# Nanobody substitutions against the ribosomal processing protease Prp

The nanobody covers a patch of Prp, a cysteine protease from unclassified Mycoplasmatales, where a helical face meets neighboring strands and a loop rich in lysine and asparagine. All structures and binding effects here, however plausible, are computed rather than measured.

Target sequence: MTCLLYKLDKKNNFQCITIKGHANYTKTKKDIVCAAISAITNGTVNFLQLHYENDCKIYYQSANISIYPLNNNFECQLCLRLMFYQLENIANFYPDYLKISNTQIFERVT

Starting nanobody: QVQLVESGGGLVQPGRSLRLSCAASGYTFPFIQMAWYRQAPGKQRELVASILTGGTTYYADSVKGRFTISRDNGKNTVYLQMNSLKPEDTAVYYCNVADTDYWGQGTQVTVSS

Computed backbone of the complex, before any changes:
Amino acid sequence: MTCLLYKLDKKNNFQCITIKGHANYTKTKKDIVCAAISAITNGTVNFLQLHYENDCKIYYQSANISIYPLNNNFECQLCLRLMFYQLENIANFYPDYLKISNTQIFERVT
Amino acid sequence: QVQLVESGGGLVQPGRSLRLSCAASGYTFPFIQMAWYRQAPGKQRELVASILTGGTTYYADSVKGRFTISRDNGKNTVYLQMNSLKPEDTAVYYCNVADTDYWGQGTQVTVSS
């Protein structure tokens, strides 16, 4: 089970995205859903690191990837919106593989 | 600048239905997240339902199966269809977008025999 955790600022921009427990990679290569999650996530992260390293910080901790926009650069935010939308589509079709959660909503209700 | 216009509240008997609407303006892209909260007298504001751009939904346990959240991304509008209303659903209902601290005036829903 992979979890995408996100936080928004007051202007509808991502303040943080963390992808947890991704794809610690069953030994079966038939897990097409985990492969899709990894391709979308790593493709976006690699692109941001190559082209927008001063606009986003990327942290790797164990099986977690955390993306912290340092500013509201339009192109960086657009990449994150595309990544988010693609992962949302996977979560809708395969809810047992990926859950998406807003950390701010959890804080407000608990 | 974001503006929220809530509507659709009213006084209804238990078991009846209401449909709430909230139009959001002042932003070019669809909001990543739109949500409905409610606050009963003397209670804290609570999340009722939320919906993401791609249609992913969340419901509080107290409303699951009775309420349905939906959105129209072209109009940046979120809806709450409230069926099988109970007296405990009585509250002021607020919409919220993008986790902002902006809250509209809310719309009163009263369920009473």
């Amino acid at each position: 089970m992979t979890c995408l955790l996100y936080k928004l600022d007051k202007k509808n921009n991502f303040q943080c995205i963390t992808i947890k427990g991704h794809a610690n990679y069953t030994k079966t290569k038939k897990d097409i859903v985990c492969a899709a999650i990894s391709a979308i996530t790593n493709g976006t992260v690699n692109f941001l690191q190559l082209h927008y390293e001063n606009d986003c910080k990327i942290y790797y901790q164990s099986a977690n990837i955390s993306i912290y926009p340092l500013n509201n650069n339009f192109e960086c935010q657009l990449c994150l919106r595309l990544m988010f939308y693609q992962l949302e589509n996977i979560a809708n079709f395969y809810p047992d593989y990926l859950k998406i959660s807003n950390t701010q909503i959890f804080e407000r209700v608990t | 600048q974001v503006q929220l216009v809530e509507s659709g509240g009213g006084l209804v008997q238990p078991g009846r239905s209401l449909r709430l609407s909230c139009a959001a303006s002042g932003y070019t892209f669809p909001f990543i997240q739109m949500a409905w909260y409610r606050q009963a007298p003397g209670k804290q504001r609570e999340l009722v339902a939320s919906i993401l751009t791609g249609g992913t939904t969340y419901y509080a346990d107290s409303v699951k199966g009775r309420f349905t959240i939906s959105r129209d991304n072209g109009k940046n509008t979120v809806y709450l269809q409230m069926n099988s209303l109970k007296p405990e659903d009585t509250a002021v209902y607020y919409c919220n977008v993008a986790d902002t601290d902006y809250w509209g005036q809310g719309t009163q829903v009263t369920v009473s025999s």

Numbering runs sequentially along each chain, without an antibody scheme. Target residues are marked Prp; all others belong to the binder. Each mutant is built on, and compared with, the best design so far.

1. Say we engineer G54A/Y58F into the binder. Is the prediction a gain, a loss or no real change? Result: a gain. In CDR2, A54 keeps glycine's backbone hydrogen bonds to Prp E88 and N92, and now also rests against Prp Y85 and E88. F58 grazes Prp I100, where tyrosine had no steady partner, and T53 gains a hydrogen bond to Prp E88. The added nonpolar contact plausibly helps, though neither substitution is tested alone. Both are carried forward.

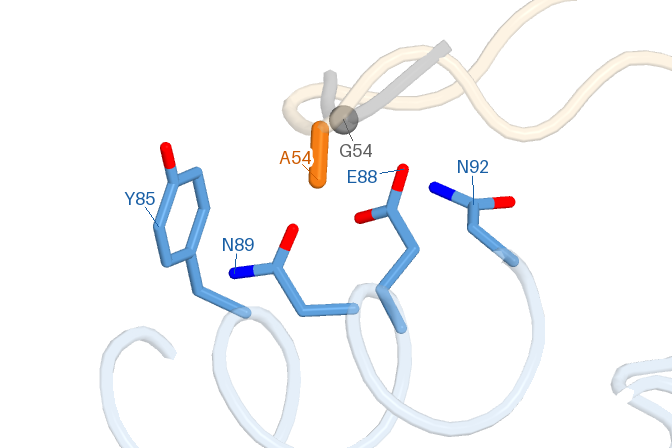
G54A near Prp Y85, E88 and N92, with the old side chain gray, the new one orange and target residues blue. Dashes in these pictures mark polar contacts in a single prediction; the text follows the consensus of the predictions, so the two can differ.

2. Would dropping L52H/F58W from the panel mean missing a better binder? Result: no, predicted binding declines sharply. L52 in CDR2 lies against Prp Y6, F84 and E88, and the mutant has no reliable placement. Polar histidine may suit that partly aromatic surface poorly, or tryptophan may crowd Prp I100.

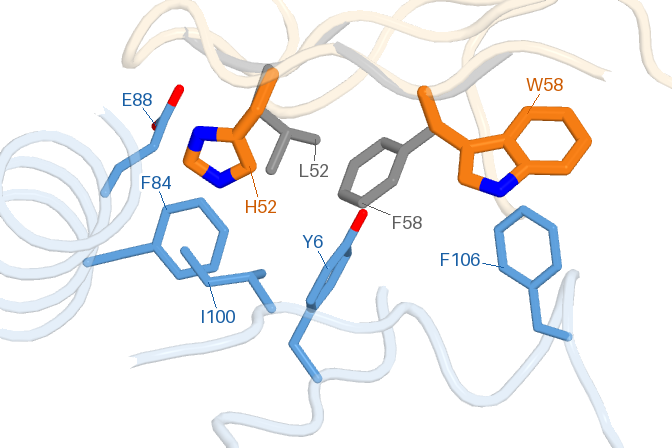
L52H/F58W laid onto the earlier pose, near Prp Y6, F84, E88 and I100.

3. Is F29W/P30D/G55E predicted to bind more strongly or more weakly than the best design so far? Result: much more weakly. In CDR1, F29 contacts Prp F74 and R81, while the P30 backbone hydrogen-bonds to Prp N12 and R81. The mutant finds no convincing pose. One possible cause is repulsion, since glutamate replaces a glycine whose backbone bonds to the acidic Prp E88.

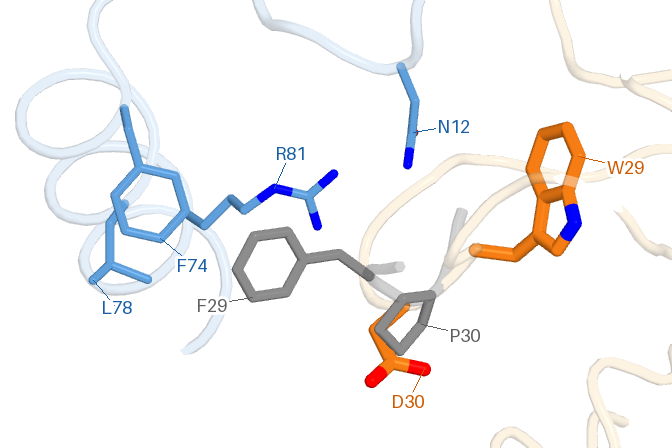
F29W/P30D laid onto the earlier pose, near Prp N12, F74 and R81.

4. In which direction does F31N/I32V push predicted binding? Result: steeply downward. In CDR1, F31 leans on Prp N12, and I32 nestles among Prp L8, F14, R81 and F84 while its backbone bonds to Prp N12. Both substitutions remove nonpolar surface, which may be why the mutant's position becomes uncertain.

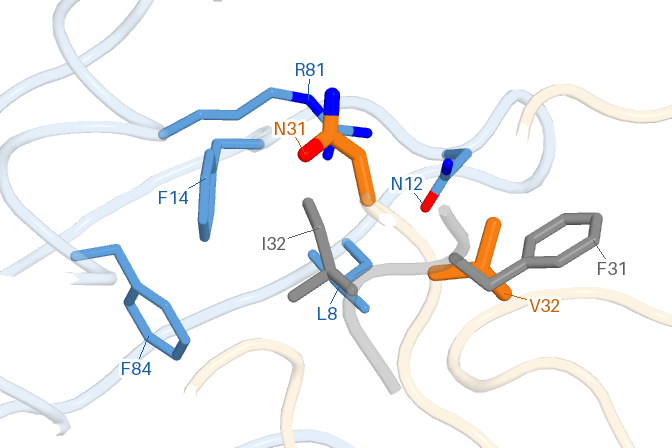
F31N/I32V laid onto the earlier pose, near Prp L8, N12, F14 and F84.

5. Suppose we introduce I32F/A98Y. Should we expect a gain, a loss or no real change? Result: a large loss. F32 still meets Prp L8 and F14 but loses Prp R81, F84 and the backbone bond to Prp N12. In CDR3, Y98 only brushes Prp L8 and N102, whereas alanine sat against Prp N12. The binder shifts, Y27 and P30 let go of Prp N12, and A54 loses its bond to Prp N92. The larger rings probably do not fit the original arrangement.

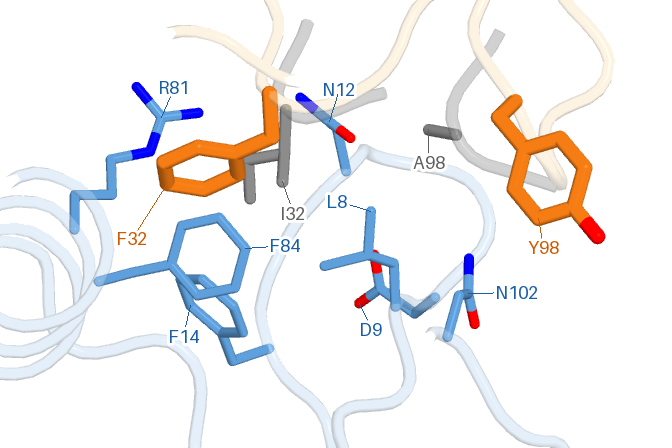
I32F/A98Y near Prp L8, N12, F14 and N102.

6. If we skip I32W/A54N, do we miss a better binder? Result: no, its predicted binding is far poorer. No dependable pose emerges. Tryptophan may overfill the pocket that holds I32, and asparagine puts a larger, polar group where alanine touches Prp Y85.

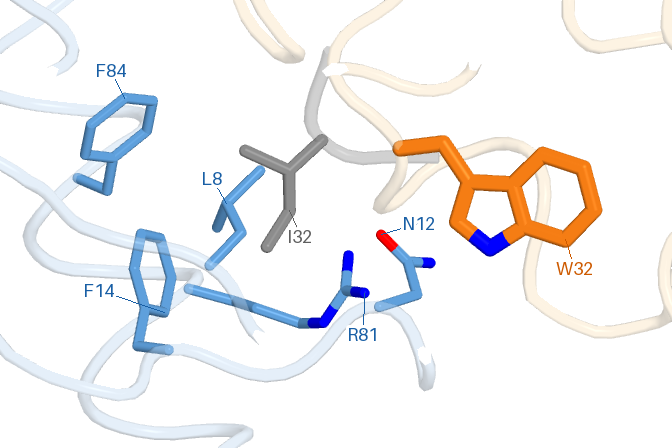
I32W laid onto the earlier pose, near Prp L8, F14, R81 and F84.

7. Is I32L/L52Y/D99E a stronger or weaker binder in the prediction? Result: far weaker, with its placement unresolved. Leucine keeps the size of I32 but moves the branch, tyrosine adds bulk at position 52, and glutamate lengthens a CDR3 side chain that hydrogen-bonds to Prp N102. Any of these could spoil a close fit.

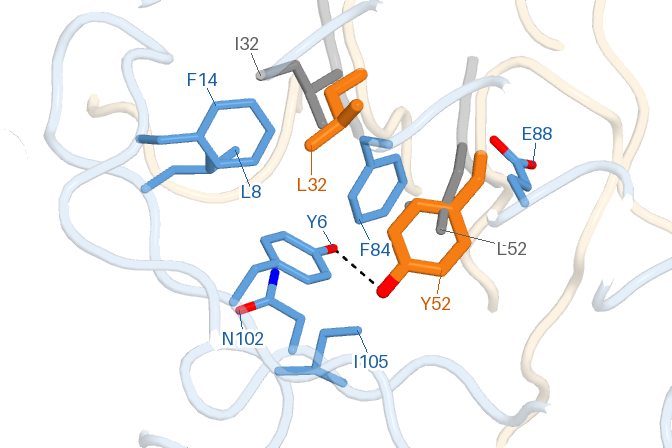
I32L/L52Y near Prp Y6, L8, F14 and F84.

8. Which way does I32V/F58Y move predicted binding? Result: far downward. V32 keeps Prp L8, F14, F84 and the backbone bond to Prp N12, but no longer reaches Prp R81. Y58 loses the light touch on Prp I100. Hydrogen bonds from P30 to Prp N12 and from T53 to Prp E88 disappear, while T53 now meets Prp Y85 and A98 trades Prp N12 for Prp L8. Valine may underfill the pocket, although these modest changes do not fully explain so large a drop.

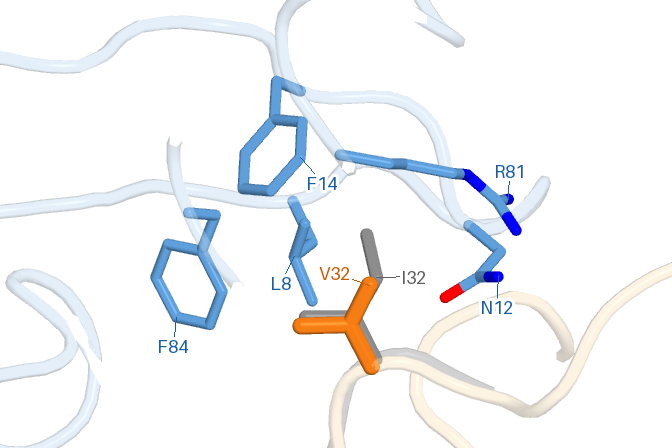
I32V near Prp L8, N12, F14, R81 and F84.

9. Say we make Y27Q/I32S. Is a gain, a loss or no real change expected? Result: a heavy loss. Y27 in CDR1 hydrogen-bonds to the Prp K10 backbone and lies along Prp K11 and N12. The mutant cannot be placed with confidence, perhaps because that ring is gone and small, polar serine leaves the I32 pocket largely empty.

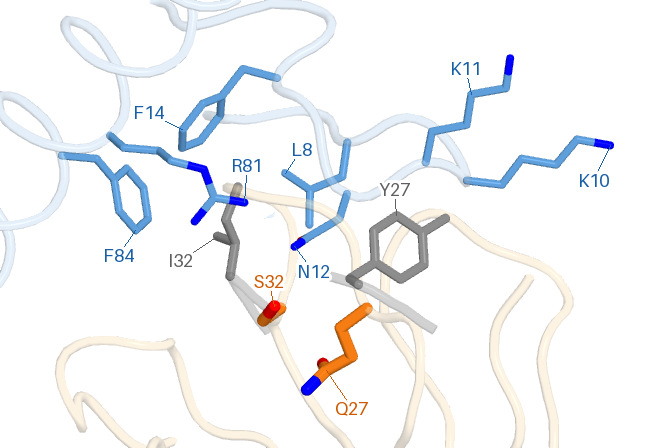
Y27Q/I32S laid onto the earlier pose, near Prp K10, K11, N12 and F14.

10. Would leaving out F29Y/L52G/F58L cost us a better binder? Result: no, computed binding falls a long way, and the pose is doubtful. Glycine removes the side chain that covers Prp Y6 and F84, a likely cost. The added hydroxyl at position 29, near Prp F74, and the loss of the ring at 58 may also contribute.

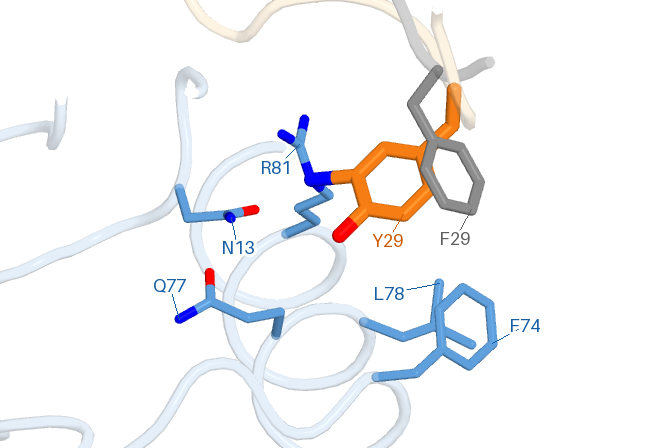
F29Y near Prp F74, L78 and R81.

11. Is F31R/L52E modelled as stronger or weaker than the best design so far? Result: much weaker, with no trustworthy docking. Charges replace hydrophobic side chains at both sites. Glutamate would sit close to Prp E88, and arginine near the already positive Prp K11, so repulsion is plausible.

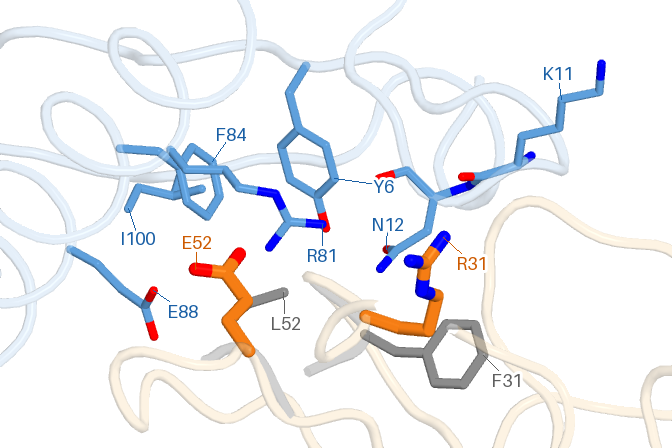
F31R/L52E laid onto the earlier pose, near Prp K11, N12, F84 and E88.

12. In which direction does F31L/L52K/F58V push the binding prediction? Result: sharply downward. Lysine could in principle pair with Prp E88, yet no settled pose appears. Burying its charge against Prp Y6 and F84 may be costly, and the rings facing Prp N12 and I100 are lost as well.

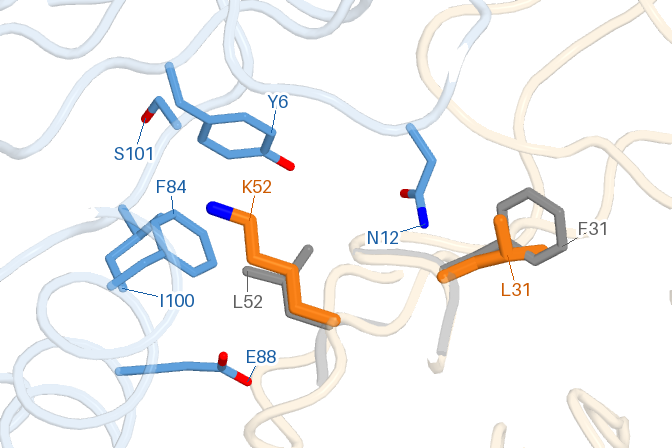
F31L/L52K laid onto the earlier pose, near Prp Y6, N12, F84 and E88.

13. Suppose we build Y27S/F31K/L52I. Is the prediction a gain, a loss or no real change? Result: a large loss, with the pose in doubt. Both CDR1 rings that lie against Prp N12 are removed. That could be enough, so this mutant says little about the milder swap of leucine for isoleucine.

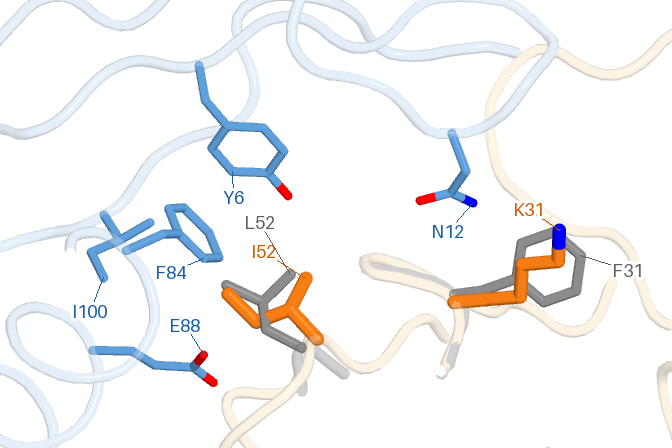
F31K/L52I near Prp Y6, N12, F84 and E88.

14. Would dropping Q33E/T57A/A98V mean missing a better binder? Result: yes, it is predicted to bind better. E33, in CDR1, keeps glutamine's hydrogen bonds to Prp Y6 and N102 and adds close contact with Prp Y6. V98 forms a backbone hydrogen bond to Prp N12, which alanine only rested against. Position 57 has no steady partner before or after. D99 gains contact with Prp L8 and a hydrogen bond to Prp Q104, and T100 reaches Prp N12, while P30 loses its bond to Prp N12 and I32 loses Prp F84. A better-seated CDR3 may explain the gain, but no substitution is isolated. All three are carried forward.

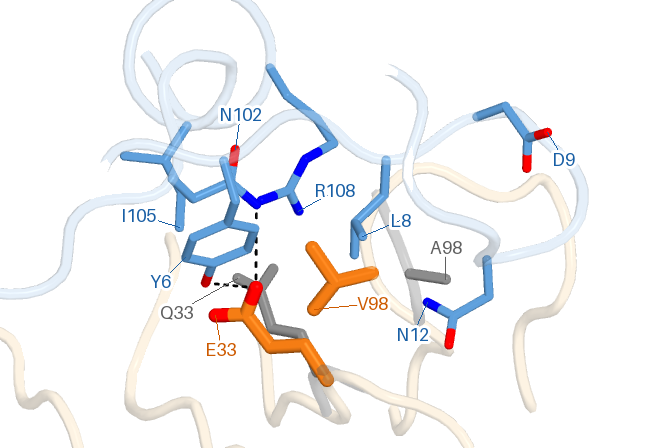
Q33E/A98V near Prp Y6, L8, N12 and N102.

15. Is F31R/I32F/G55F predicted to be stronger or weaker than the best design so far? Result: far weaker. I32 now sits among Prp L8, N12, N13, F14 and R81, and the mutant has no credible pose. Besides putting a charge at position 31, it adds rings that may crowd that pocket and the spot where G55 meets Prp E88.

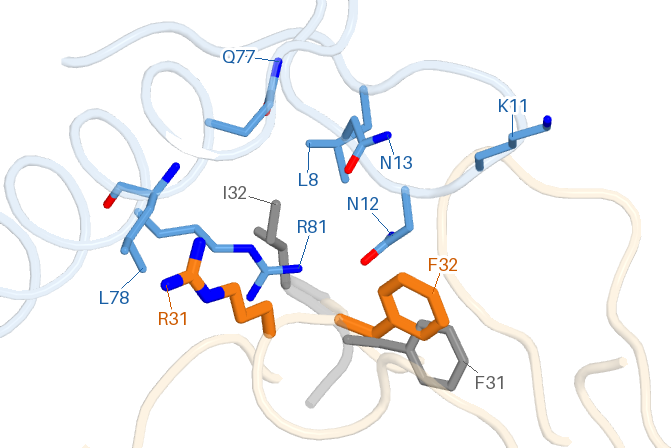
F31R/I32F laid onto the earlier pose, near Prp L8, N12, N13 and R81.

16. Which way does P30S/I32G/T100I push predicted binding? Result: strongly downward, and the placement is unreliable. Glycine would vacate the I32 pocket, and serine may loosen CDR1 where the P30 backbone bonds to Prp R81. Isoleucine also removes the hydroxyl of T100, which lies along Prp K10, K11 and N12.

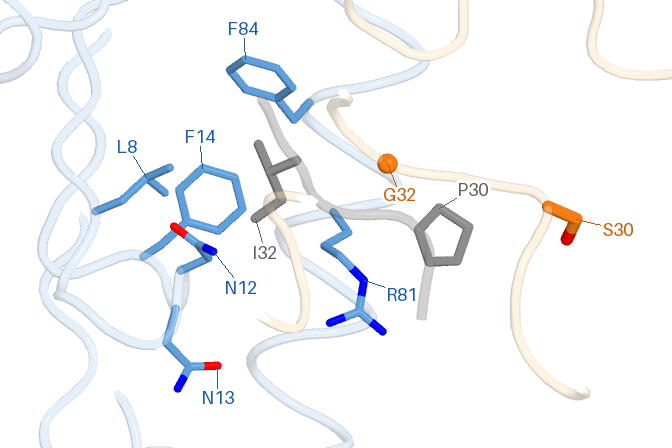
P30S/I32G near Prp L8, N12, F14 and R81.

The best design overall is mutant 14, carrying Q33E/G54A/T57A/Y58F/A98V. It is predicted to bind far better than the start, with a confidently modelled interface.

Final nanobody: QVQLVESGGGLVQPGRSLRLSCAASGYTFPFIEMAWYRQAPGKQRELVASILTAGTAFYADSVKGRFTISRDNGKNTVYLQMNSLKPEDTAVYYCNVVDTDYWGQGTQVTVSS

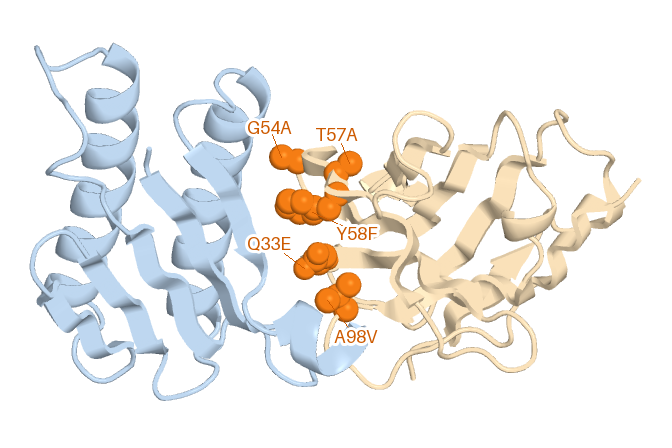
The final complex, with Prp pale blue, the binder pale orange and side chains that differ from the start as orange spheres.

What does Prp want from a binder? The predictions favor a medium-sized, branched hydrophobic side chain at two anchors: I32 beside Prp L8 and F14, and L52 against Prp Y6, F84 and I100. Every mutant altering either fares far worse, although each also carries other substitutions. They also favor keeping the CDR1 rings, including F29 against Prp F74 and F31 against Prp N12.

Around these anchors, the favored design has compact CDR2 residues at positions 53 to 56, whose backbone bonds to Prp E88, with T56 also bonding to Prp N92 and F58 covering Prp I100. E33 and D99 supply hydrogen-bond acceptors for Prp Y6, N102 and Q104, while V98 and T100 hold CDR3 against the loop bearing Prp N12. The predictions argue against resizing or charging the anchors, removing the CDR1 rings, or putting bulk or negative charge beside Prp E88.